Biochemist: The target is the pyocin genes transcriptional regulator PrtN, from Gammaproteobacteria: MPRQETVELVYRIFGDVLVPLEQVRERWFRNLNKENFSKALACGRIALPVTTLDDSHKAMQFVALDHLAAYVDQRANQAG

The starting binder is a nanobody, numbered sequentially along its chain: QVQLVESGGGLVQAGGSLRLSCGASGTTHGIYYMGWYRQASGKQRELVASIFSNRVKLYADSVKGRFTISRDNAKNTVYLQMNSLKPEDTAVYYCKAARRVGSIITIYWGQGTQVTVSS

Where does it sit?

Structural biologist: CDR2 and nearby framework residues face the target's helical Gln4, Val7, Glu8, Tyr11 and Arg12. CDR3 runs along the target's Thr51 to Asp54 loop and reaches its Leu18, Asp66 and His67. All structures and binding effects here are predictions, and experiments might show otherwise.

Biochemist: In CDR3, Ser103 hydrogen-bonds backbone to backbone with target Thr52. What does Ser103→Arg do?

Structural biologist: The modelled interaction is essentially unchanged, so the start remains the working design. The variant's pose is too uncertain to say what arginine touches.

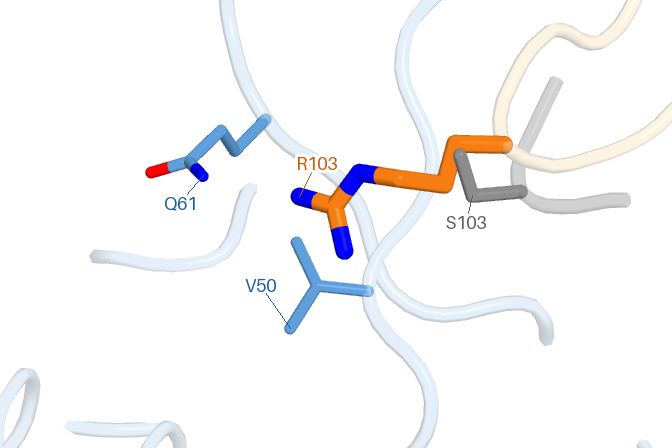
Ser103→Arg near target Val50 and Gln61, with the old side chain gray, the new one orange and target residues blue. Here and below, any dashes link polar atoms that lie close in one sampled model; the discussion ignores those that don't recur across predictions.

Biochemist: Arg100, also in CDR3, forms a salt bridge with target Asp66 and a hydrogen bond with His67. What about Arg100→Ser?

Structural biologist: The modelled interaction gets weaker. No reliable pose emerges, but a short, neutral serine presumably cannot replace the salt bridge.

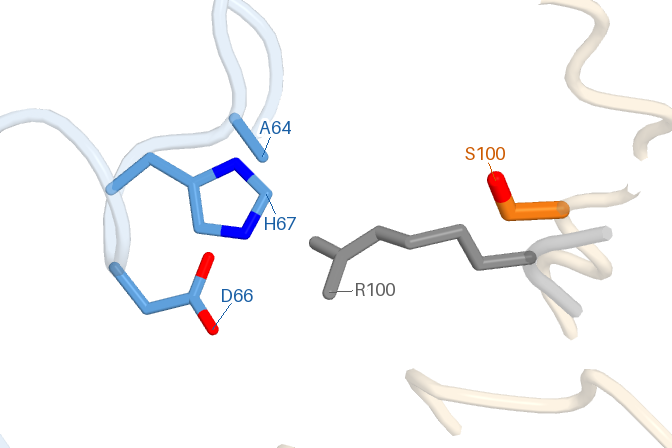
Arg100→Ser near target Ala64, Asp66 and His67.

Biochemist: And Arg100→Phe, putting a ring at that spot?

Structural biologist: It weakens the modelled interaction too. Placement is uncertain, though bulk without charge seems a poor match for an aspartate.

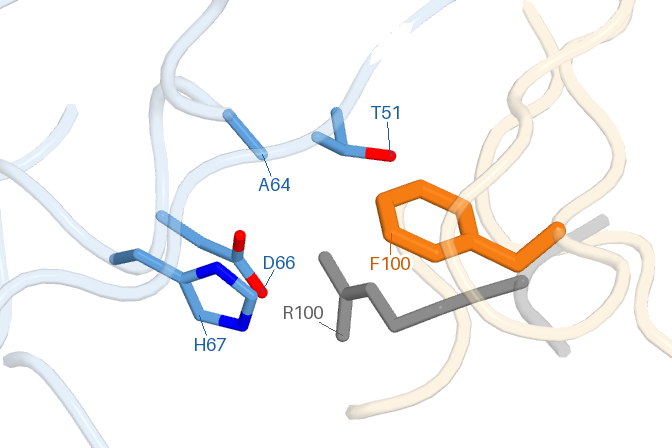
Arg100→Phe near target Thr51, Ala64, Asp66 and His67.

Biochemist: Phe52 in CDR2 rests against target Asp66. How does Phe52→Glu fare?

Structural biologist: The modelled interaction comes out weaker, with no dependable pose. Glutamate probably gives up ring packing while bringing negative charge close to that aspartate.

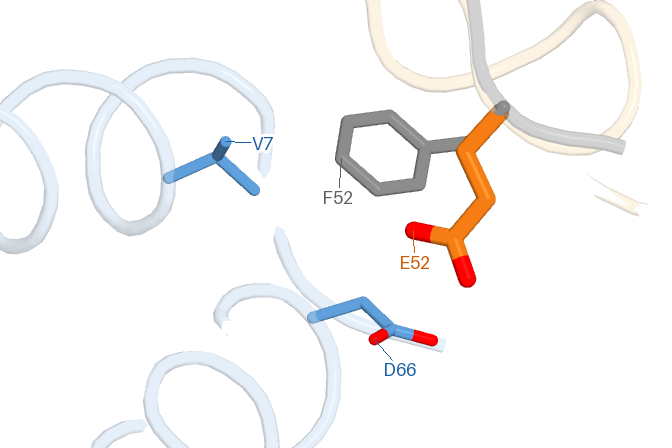
Phe52→Glu laid onto the earlier design's pose, with target Val7 and Asp66.

Biochemist: Back at the arginine facing target Asp66 and His67, what does Arg100→Asn do?

Structural biologist: Again the modelled interaction weakens, and the geometry is unresolved. An amide can donate hydrogen bonds, but this one is short and uncharged.

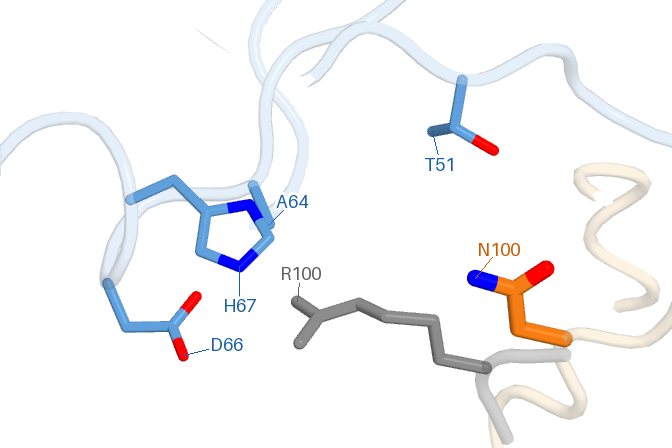
Arg100→Asn near target Thr51, Ala64, Asp66 and His67.

Biochemist: And the longer amide, Arg100→Gln?

Structural biologist: That also gives a weaker modelled interaction and an unsettled pose. All these replacements lack the positive charge, which is the likely common cause.

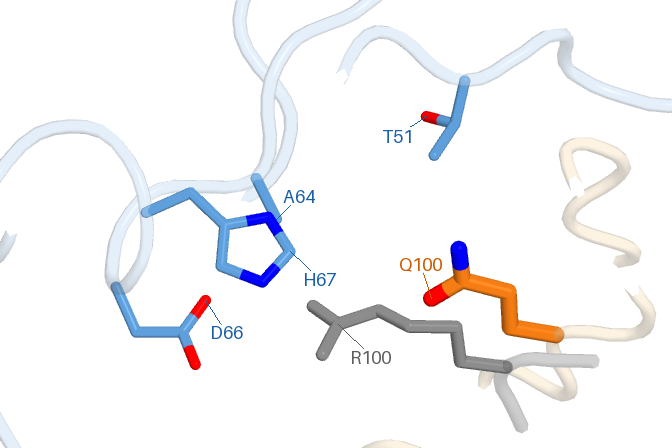
Arg100→Gln near target Thr51, Ala64, Asp66 and His67.

Biochemist: Ile105 in CDR3 leans on target Thr51 and pairs its backbone with Thr52 and Asp54. What happens with Ile105→Thr?

Structural biologist: The modelled interaction gets much stronger, and this becomes the working design. Threonine gains hydrogen bonds to target Thr51, nestles against it and Leu53, and keeps the Thr52 pairing, though not the one with Asp54. It likely suits this partly polar surface by offering a hydroxyl while staying branched.

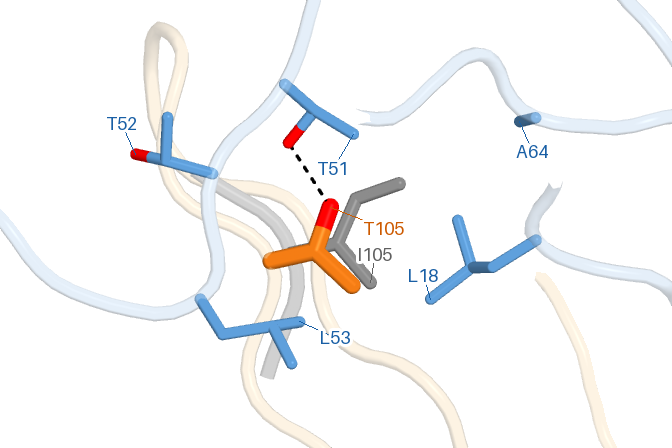
Ile105→Thr among target Leu18, Thr51, Thr52, Leu53 and Ala64.

Biochemist: Asn54 in CDR2 only grazes target Met1 and Pro2. What about Asn54→Glu?

Structural biologist: It strengthens the modelled interaction and is carried forward. The glutamate makes no lasting contact, while the binder's Val56 trades target Gln4 for Met1. These contacts do not explain the gain.

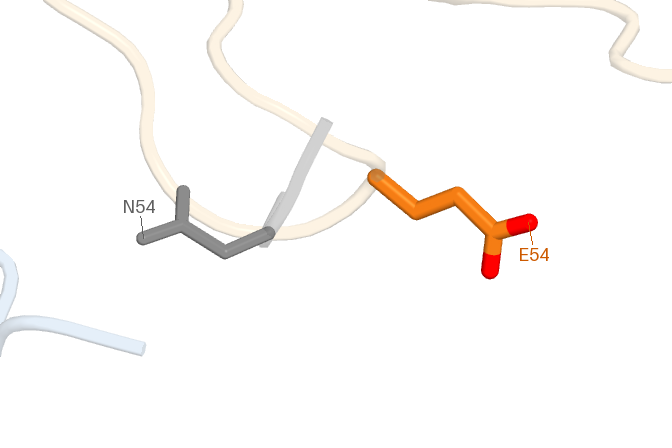
Asn54→Glu, with the old binder laid onto the new pose and no target residue close enough to draw.

Biochemist: Lys57 in CDR2 makes a backbone hydrogen bond to target Gln4. How does Lys57→Ile do?

Structural biologist: The modelled interaction is weaker. That bond survives, but the binder's Val56 loses target Met1. A branched, greasy side chain may disturb this part of CDR2.

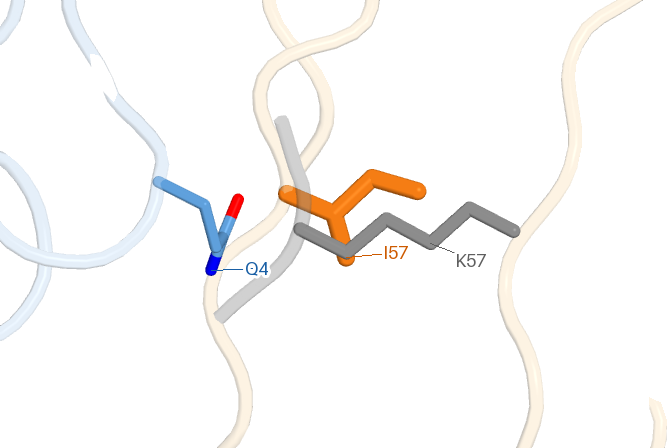
Lys57→Ile beside target Gln4.

Biochemist: Its neighbour Val56 touches target Met1 and Val7. What does Val56→Trp give?

Structural biologist: A weaker modelled interaction. Tryptophan spreads over target Met1, Pro2, Gln4 and Val7 and hydrogen-bonds to the Pro2 backbone, so the contacts offer no clear reason. Perhaps a probably mobile chain end repays extra contact poorly.

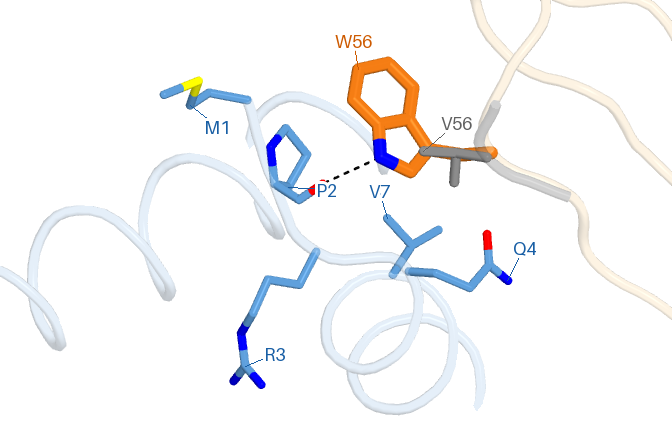
Val56→Trp with target Met1, Pro2, Arg3, Gln4 and Val7.

Biochemist: Leu58 in CDR2 sits against target Val7, Glu8 and Tyr11. And Leu58→Met?

Structural biologist: The modelled interaction becomes far weaker, and the binder can no longer be placed with confidence. Both residues are hydrophobic, so leucine's branched shape may be what fits this helix face.

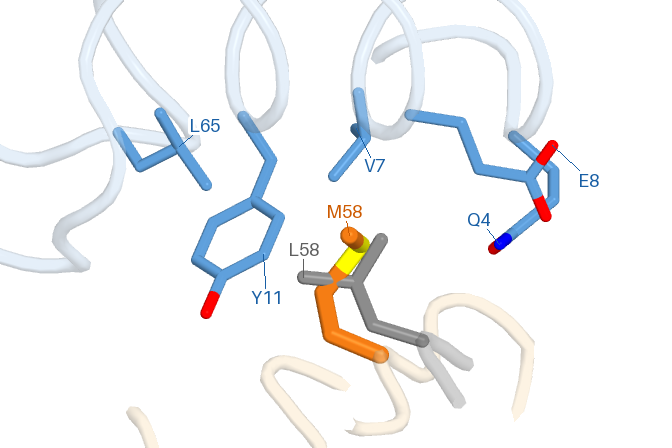
Leu58→Met with target Gln4, Val7, Glu8, Tyr11 and Leu65.

Biochemist: In CDR1, Tyr32 lies against target Asp66. What comes of Tyr32→Phe?

Structural biologist: The modelled interaction gets stronger, so the working design takes this mutation. The ring keeps target Asp66 and adds Ala64. Elsewhere, the binder's Phe52 gains target Val7, and its Thr105 packs against target Leu18 and Thr51. Shedding the hydroxyl may let the ring settle more closely.

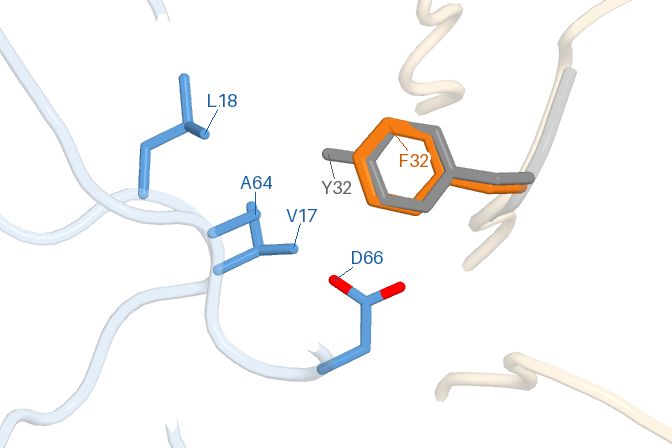
Tyr32→Phe with target Val17, Leu18, Ala64 and Asp66.

Biochemist: Val56 now touches just target Val7. What does Val56→Trp do in this background?

Structural biologist: The modelled interaction weakens here as well. Tryptophan makes the same contacts as before. The binder's Phe32 gains target Val17, but its Thr105 stops packing against target Thr51, so the bulk may shift the binder's seating.

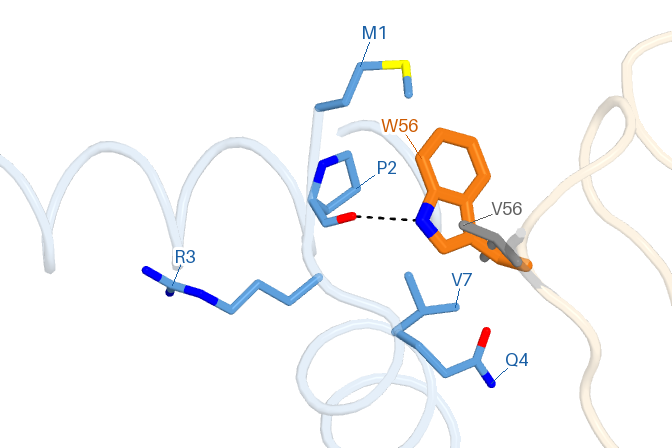
Val56→Trp near target Met1, Pro2, Arg3, Gln4 and Val7.

Biochemist: And Lys57→Ile here, where lysine still has its backbone bond to target Gln4?

Structural biologist: This time the modelled interaction is much weaker. The bond persists and CDR3 gains contacts with target Leu53 and Asp54. However, the binder's Phe32 leaves target Ala64 and Asp66, and its Phe52 leaves target Val7. The harm looks indirect in both backgrounds.

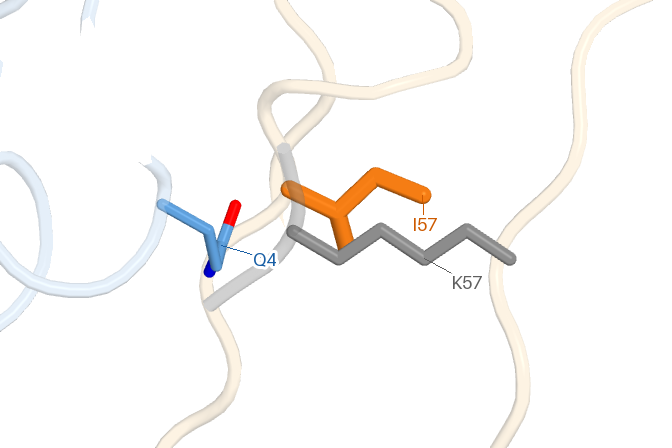
Lys57→Ile next to target Gln4.

Biochemist: Ser103 now makes backbone hydrogen bonds with target Thr51 and Thr52. What about Ser103→Gly?

Structural biologist: The modelled interaction weakens sharply. Both bonds remain, but the binder's Arg100 and Phe32 lose target Asp66, and its Phe52 loses target Val7. Since arginine was tolerated earlier, glycine's flexibility is a likelier culprit than the missing hydroxyl.

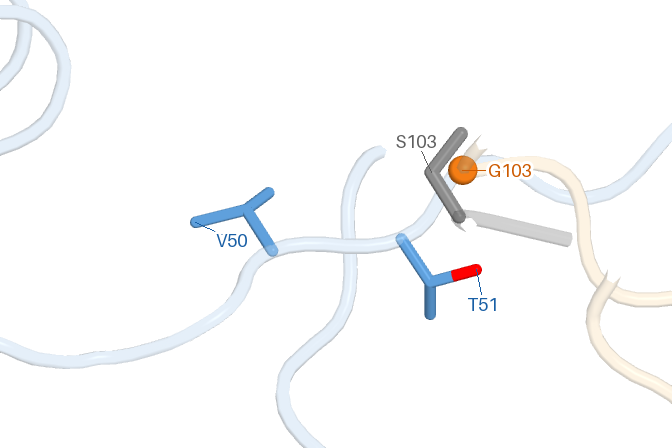
Ser103→Gly near target Val50 and Thr51.

Biochemist: Thr105 touches target Leu18 and hydrogen-bonds with Thr51 and Thr52. What does Thr105→Val show?

Structural biologist: A far weaker modelled interaction. Valine keeps the packing and the backbone pairing with target Thr52 but loses the hydrogen bonds to Thr51, and the binder's Phe32 slips off target Ala64. Valine is nearly threonine's shape, so this points to the hydroxyl, as does the comparison with isoleucine.

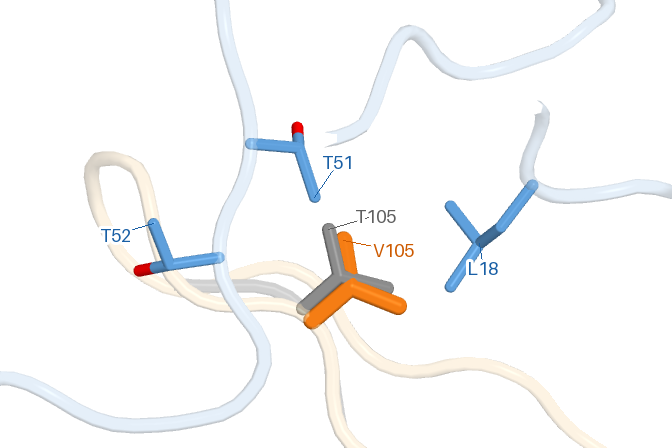
Thr105→Val with target Leu18, Thr51 and Thr52.

Biochemist: Phe32 covers target Ala64 and Asp66. How does Phe32→Met fare?

Structural biologist: It makes the modelled interaction much weaker. Methionine merely brushes those residues and target His67. The binder's Phe52 loses target Val7 and Leu65, while its Arg100 swaps the salt bridge for a hydrogen bond to the target's Val50 backbone. A rigid, nonpolar ring may brace this region best.

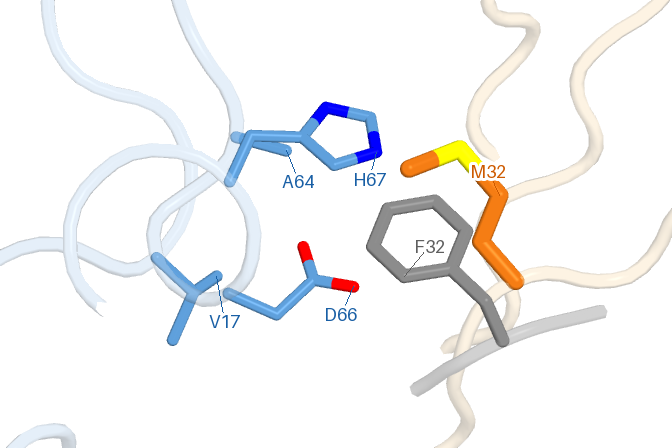
Phe32→Met with target Val17, Ala64, Asp66 and His67.

Biochemist: Ala98 in CDR3 has no consistent contact with the target. What about Ala98→Leu?

Structural biologist: The modelled interaction gets stronger, and the mutation joins the working design. Leucine reaches target Val17 and Leu18, probably filling a hydrophobic gap that alanine left open. The binder's Ile107 also gains target Leu53, while its Phe52 gives up target Val17.

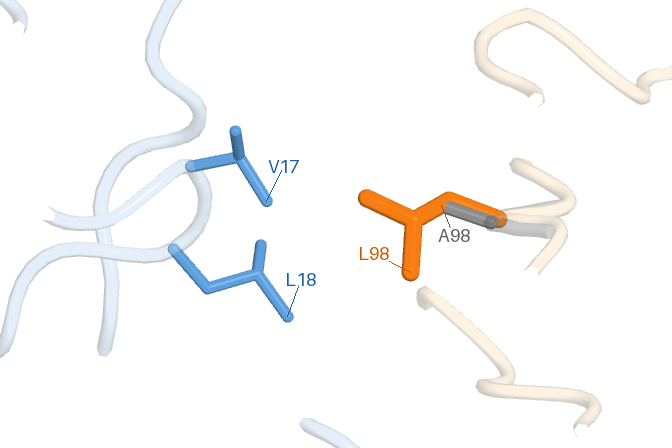
Ala98→Leu beside target Val17 and Leu18.

Biochemist: In this design, Arg100 bridges to target Asp66 and rests on His67. What does Arg100→Gln do now?

Structural biologist: Once more the modelled interaction is weaker. Glutamine only skims target Thr51 and the salt bridge is gone. The binder's Phe32 also loses target Asp66, and its Thr105 loses target Leu18. Small packing gains elsewhere apparently cannot replace the charge.

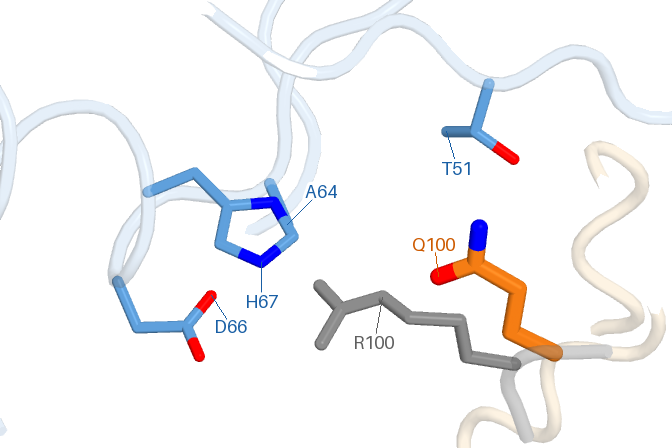
Arg100→Gln with target Thr51, Ala64, Asp66 and His67.

Biochemist: Which design is best overall?

Structural biologist: The one carrying Tyr32→Phe/Asn54→Glu/Ala98→Leu/Ile105→Thr. Its modelled interaction is far stronger than the start's, and its interface is predicted with confidence. Its sequence is: QVQLVESGGGLVQAGGSLRLSCGASGTTHGIFYMGWYRQASGKQRELVASIFSERVKLYADSVKGRFTISRDNAKNTVYLQMNSLKPEDTAVYYCKALRRVGSITTIYWGQGTQVTVSS

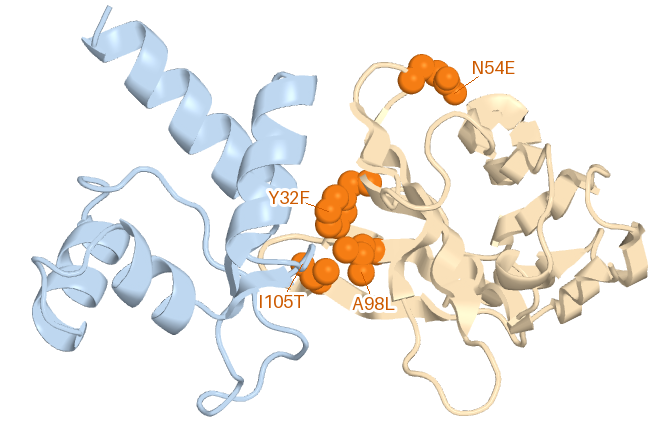
The whole final complex, with the target pale blue, the binder pale orange and side chains that differ from the start as orange spheres.

Biochemist: So what does this target want from a binder?

Structural biologist: In CDR3, the predictions favor threonine at 105 to hydrogen-bond with target Thr51, arginine at 100 to pair with target Asp66, and leucine at 98 against target Val17 and Leu18. They favor phenylalanine at binder positions 32 and 52, around target Ala64 to Asp66, and leucine at 58 on the helix face of target Val7, Glu8 and Tyr11. Glutamate at binder position 54 helps for no evident reason.

They disfavor a neutral residue at binder position 100, a purely hydrophobic one at 105, glycine at 103, glutamate at 52, isoleucine at 57, and methionine at 32 or 58. Tryptophan at 56 is also one to avoid, since it touches more of the target yet weakens the modelled interaction.